# A nanobody against a DUF4258 domain-containing protein

A tryptophan in the C-terminal tail of the target, a DUF4258 domain-containing protein from Rhodospirillales, offers a broad aromatic surface beside a mix of charged and nonpolar side chains. Structures and effects on binding all come from computation, and none is measured.

Target: MPDPIPFRRPVNWQALRASDAERIVRERSEKTENVKLSEHAFDRIEERSIIADDVYDILRTGFIDGEPRADEDAWTVVMTKRMPGTRRAGVVTLIMQQDAAVFVKTVEWMDWTR

Starting nanobody: QVQLVESGGGLVQAGGSLRLSCAASERTFDFLMMGWFRQAPGKEREFVAAILWVNGRTDYADSVKGRFTISRDNNKNTISLQMNSLKPEDTAVYYCAASEDLVNPFDPDEADHWGQGTQVTVSS

Numbering is sequential along each chain, without an antibody scheme. Substitutions are always in the binder.

## The three CDR loops

The first design combines Phe31Ile, Trp53Met and Asn104Leu. Phe31 has no steady contact, Trp53 lies against target Arg69 and forms a backbone hydrogen bond to it, and Asn104 rests on target Trp112. The design scores far below the starting nanobody, which remains the current lead. No reliable pose emerges, and no single substitution can be blamed.

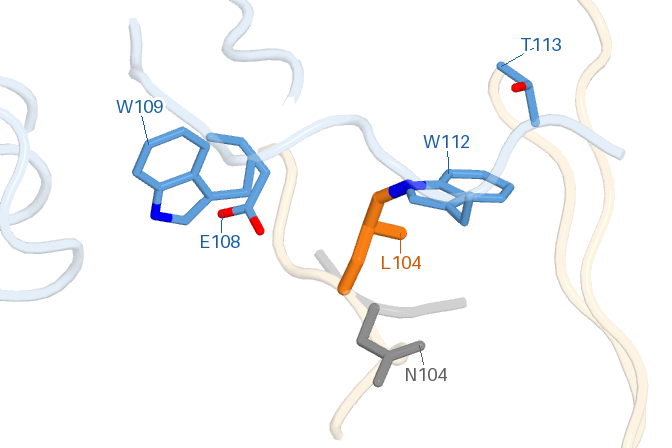
Asn104Leu near target Glu108 and Trp112, with the old side chain gray, the new one orange and target residues blue. Throughout, dashed lines are the polar contacts of just the one model drawn; a bond that most other predictions lack is treated as absent in the text.

Next come Phe29Ser, Val54Phe and Thr58Ala. Phe29 touches target Asp71, Val54 sits on target Thr76 and Val78, and Thr58 has no lasting contact. The combination is predicted to boost binding and becomes the current lead. Ser29 still meets Asp71, and Ala58 stays clear. Phe54 spans target Asp65, Val78 and Met110 and makes a backbone-to-backbone hydrogen bond with target Glu67. The ring may cover this partly nonpolar patch better, though the substitutions share the credit.

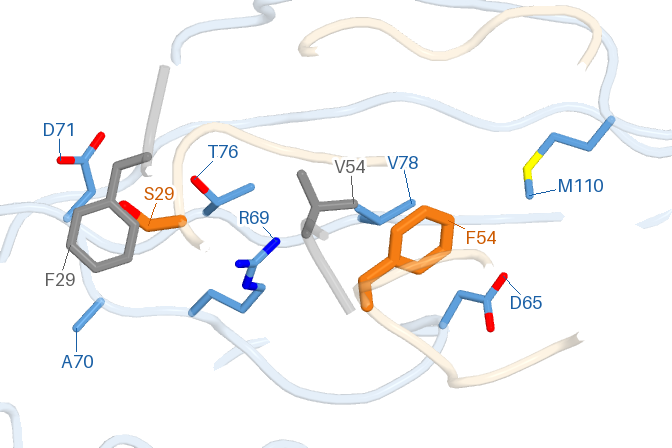
Val54Phe and Phe29Ser with target Asp65, Asp71, Val78 and Met110.

## CDR2 and the surface around target Asp65

Phe54Leu replaces that ring with a branched side chain. By the model, binding is much less likely. Leu54 keeps the Glu67 hydrogen bond and touches target Arg69 and Val78, but loses Asp65 and Met110. Hydrophobicity alone seems insufficient without the ring's reach.

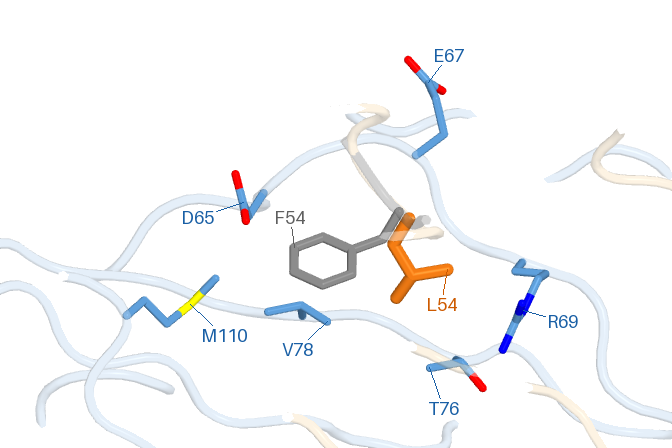
Phe54Leu among target Asp65, Arg69, Val78 and Met110.

Met33Arg, Asn55Thr and Arg57Trp arrive together. Met33 lies on target Trp112, Asn55 hydrogen-bonds to target Asp65, and Arg57 only grazes target Met110. The design falls far below the current lead, with no dependable pose. A new charge against the tryptophan or a disturbed hydrogen bond could each contribute.

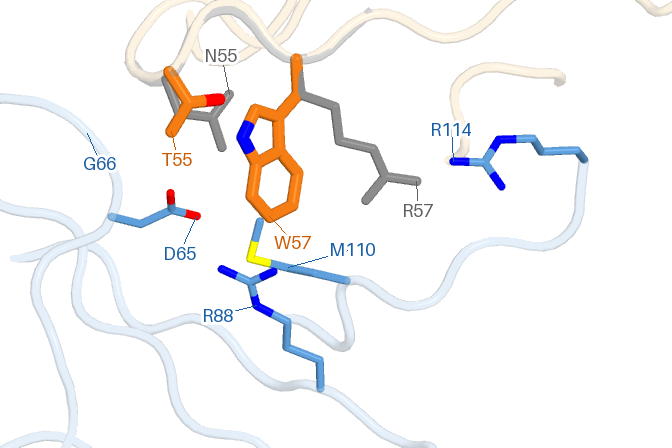
Arg57Trp and Asn55Thr near target Asp65 and Met110, with the variant overlaid on the earlier pose.

Trp53Gln, Phe54Leu and Asn55Tyr alter consecutive residues that contact target Arg69, the Val78 patch and Asp65, respectively. They are predicted to diminish binding sharply, and the model cannot place the nanobody with confidence. Leu54 is already costly alone, so the other two are hard to judge.

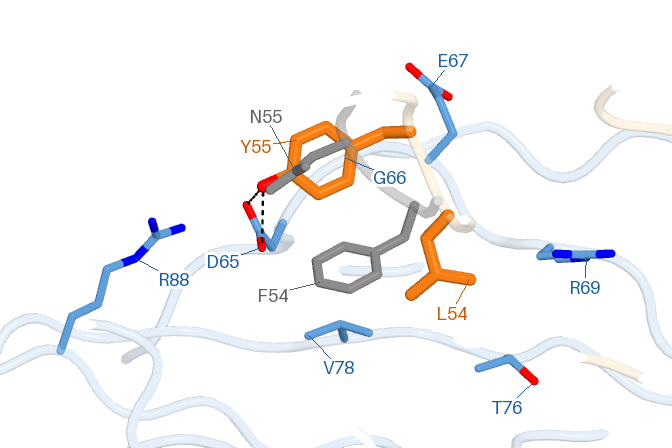
Phe54Leu and Asn55Tyr near target Asp65, Arg69 and Val78.

Phe54Val trades the ring on target Asp65, Val78 and Met110 for the original valine. The design scores far below the current lead and has no settled pose. With Ser29 and Ala58 retained, this points to Phe54 as essential in this background, probably because smaller side chains cannot span the patch.

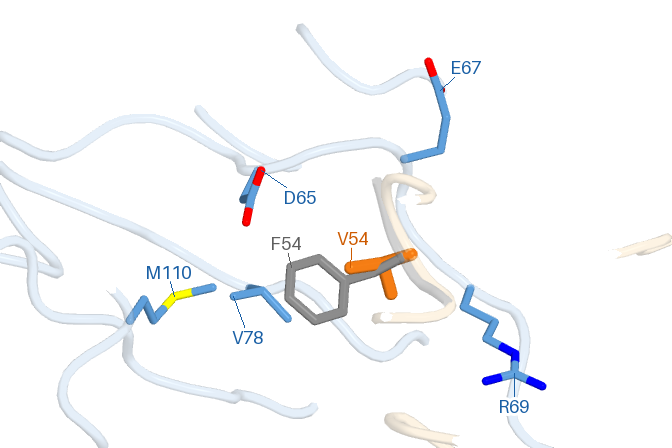
Phe54Val with target Asp65, Val78 and Met110.

## CDR3 and its CDR2 neighbour

Leu102Gly removes a side chain nestled among target Val92, Glu108, Met110 and Trp112, at a residue that also makes a backbone hydrogen bond to target Arg44. Predicted binding drops steeply. No credible pose remains, plausibly because glycine leaves a cavity and loosens the loop.

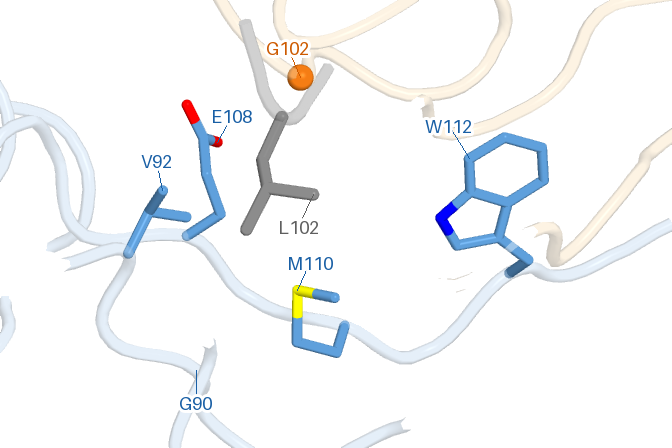
Leu102Gly among target Val92, Glu108, Met110 and Trp112.

Asp101Glu lengthens a residue that hydrogen-bonds to target His40 and Thr106 and forms a salt bridge with target Arg44. The model rates binding far less likely and finds no convincing arrangement. Since the charge is unchanged, the extra methylene probably moves the carboxylate out of register.

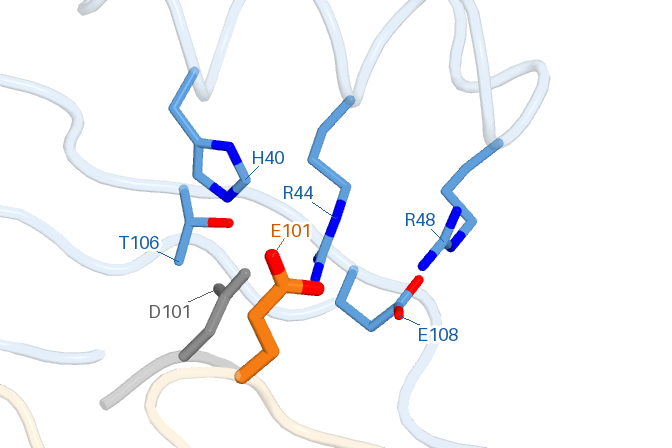
Asp101Glu near target His40, Arg44 and Thr106, with the variant overlaid on the earlier pose.

In CDR2, Asn55His replaces the amide that hydrogen-bonds to target Asp65. This design scores far below the current lead. His55 only brushes Asp65, and binder Leu52 loses target Trp112. New contacts with target Arg114 do not compensate, suggesting that the compact amide fits where a ring does not.

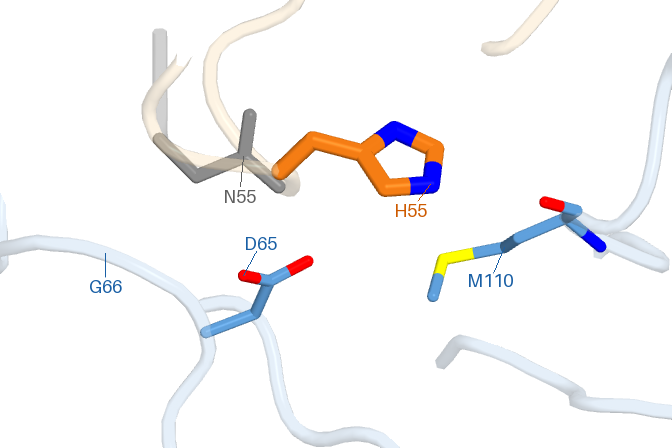
Asn55His beside target Asp65, Gly66 and Met110.

Val103Pro alters a CDR3 residue in light contact with target Arg44, Glu108 and Trp112. It is predicted to diminish binding. Pro103 just reaches Trp112, while binder Leu102 loses its hydrogen bond to Arg44 and binder Pro105 leaves Trp112. Proline's constrained backbone may displace its neighbours.

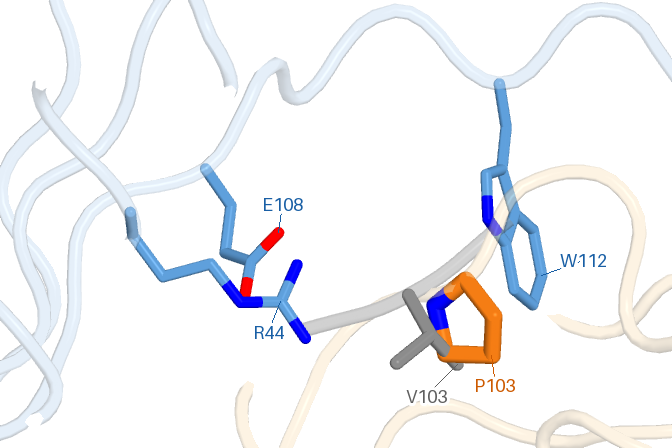
Val103Pro near target Arg44, Glu108 and Trp112.

Asp101Asn keeps the size of the residue facing target His40, Arg44 and Thr106 but removes its charge. By the model, the design is much less likely to bind, and its pose is unresolved. Taken with the glutamate result, this suggests the site needs both negative charge and a short side chain.

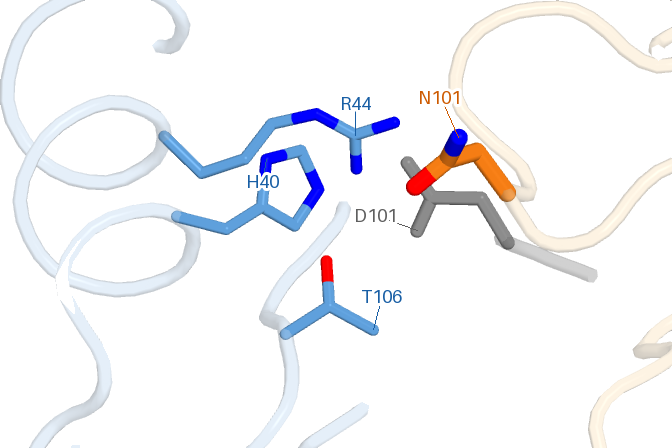
Asp101Asn near target His40, Arg44 and Thr106, with the variant overlaid on the earlier pose.

## CDR1, CDR2 and the edges of the site

Asp30Ser changes an acidic residue lying close to target Asp71. The design scores above the current lead and takes its place. Ser30 sits lightly against target Asp71 and Lys105, so the gain probably comes from relieving repulsion between like charges.

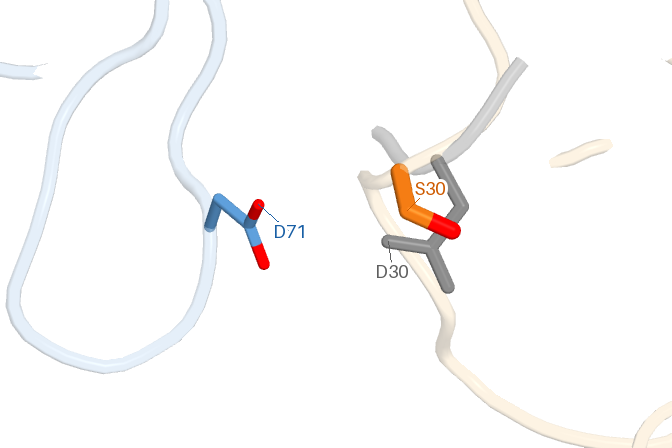
Asp30Ser beside target Asp71.

Arg57Gly removes a long side chain that skims target Met110 and Trp112. Predicted binding is about unchanged, and the substitution is not kept. Gly57 has no steady contact, suggesting that the arginine contributes little here.

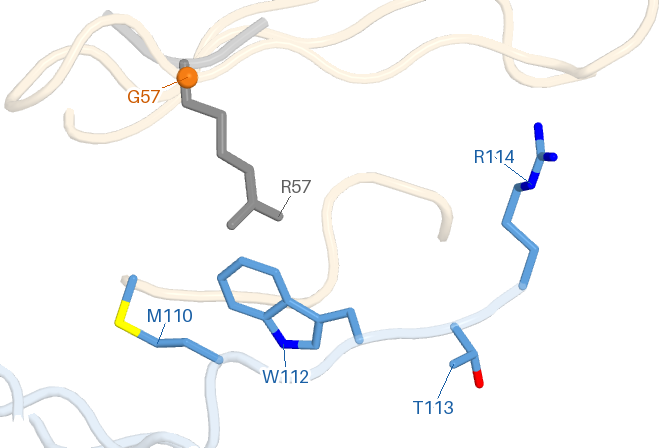
Arg57Gly near target Met110, Trp112 and Arg114.

Trp53Met, now alone, replaces the ring resting on target Arg69. The model finds this design more likely to bind, and it becomes the current lead. Met53 makes a backbone hydrogen bond to Arg69, but binder Phe31 loses one, and binder Arg72 approaches that same positive charge. A flexible side chain may let the loop settle, though the contacts do not clearly explain the gain.

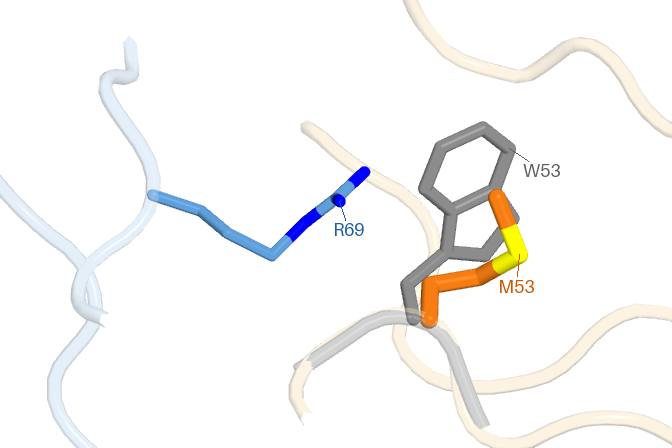
Trp53Met beside target Arg69.

Ser30Asn, Arg57Phe and Pro105Ser follow as a group. Ser30 now hydrogen-bonds with target Ala70 and Asp71, Arg57 remains peripheral, and Pro105 lies on target Trp112. The design scores level with the current lead, which stays. Asn30 hydrogen-bonds to target Arg69, Ala70 and Thr76, and Phe57 meets target Trp112 and Thr113. However, Ser105 barely reaches Trp112 and Met53 loses its hydrogen bond, so gains and losses may cancel.

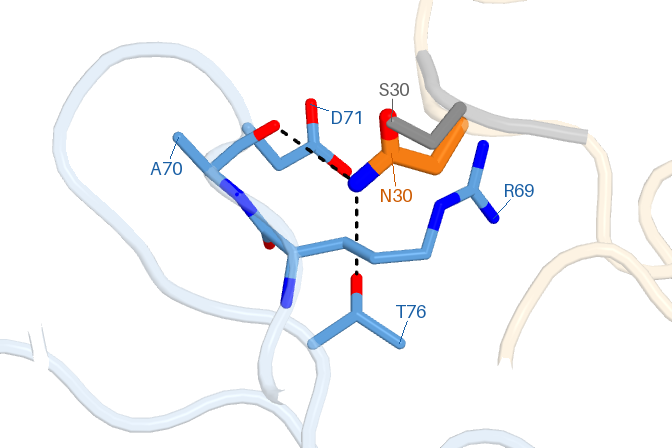
Ser30Asn with target Arg69, Ala70, Asp71 and Thr76.

Phe31Ile changes a residue that scarcely touches target Arg69. It makes little difference to predicted binding and is dropped. Ile31 gains a backbone hydrogen bond to Arg69 as binder Met53 loses its own, which looks like an even exchange.

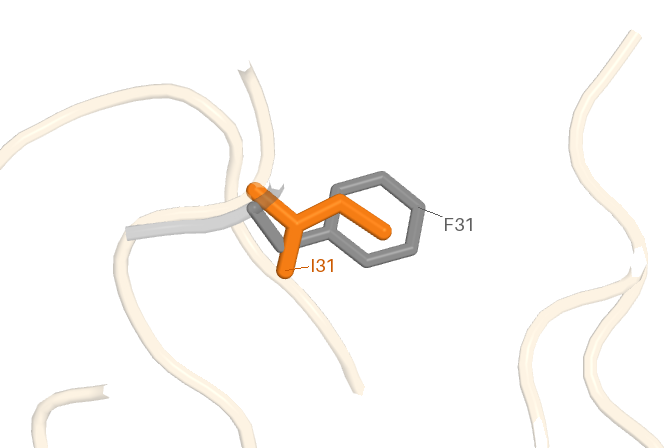
Phe31Ile, with no target residue close enough to be drawn.

## CDR3 and the target's tail

Asn104Leu, on its own, replaces the polar amide on target Trp112. It is predicted to boost binding and becomes the current lead. Leu104 lies against target Glu108, Met110, Asp111 and Trp112 and makes a backbone hydrogen bond to Glu108. Binder Ala50 and Asp59 also close on Trp112, although binder Asp62 loses a salt bridge to target Arg114. Leucine probably suits the methionine and tryptophan surfaces better than an amide does.

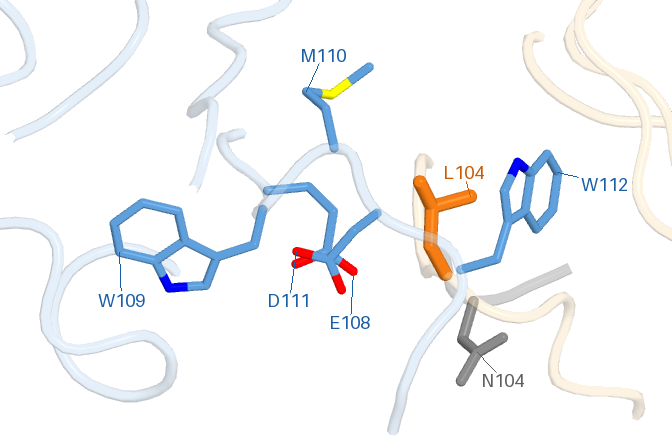
Asn104Leu against target Glu108, Met110, Asp111 and Trp112.

## The whole interface

This last design is the best overall, scoring far above the start with a confidently modelled interface. It carries Phe29Ser, Asp30Ser, Trp53Met, Val54Phe, Thr58Ala and Asn104Leu. Met53 and Leu104 both appear in the poorly scoring first design, a reminder that an effect can depend on the surrounding sequence.

Final nanobody: QVQLVESGGGLVQAGGSLRLSCAASERTSSFLMMGWFRQAPGKEREFVAAILMFNGRADYADSVKGRFTISRDNNKNTISLQMNSLKPEDTAVYYCAASEDLVLPFDPDEADHWGQGTQVTVSS

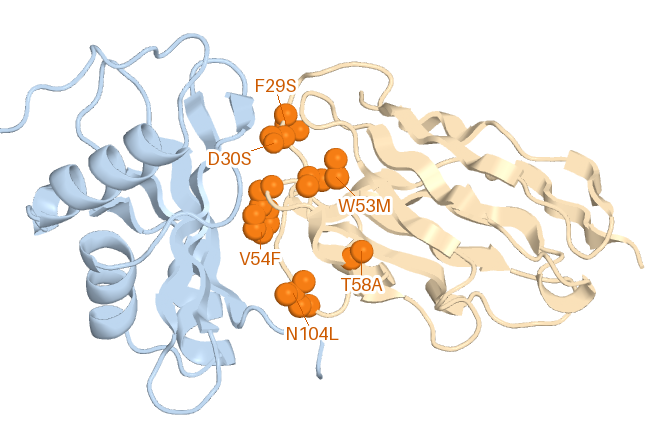
The final complex, with the target pale blue, the binder pale orange and side chains that differ from the start as orange spheres.

The predictions favor a short acidic anchor, binder Asp101, against target His40, Arg44 and Thr106. They favor nonpolar cover along the target's tail, with binder Leu102 on Val92 and Met110, and binder Leu104, Met33 and Leu52 around Trp112. In CDR2, the preferred residues are flexible Met53 at target Arg69, aromatic Phe54 across target Val78 and Met110, and the small amide of Asn55 at target Asp65. Binder position 30 does better uncharged beside target Asp71, while positions 31 and 57 appear tolerant.

By the model, the changes to avoid are shrinking Phe54 or Leu102, lengthening or neutralizing Asp101, placing a ring at position 55 and putting proline at position 103.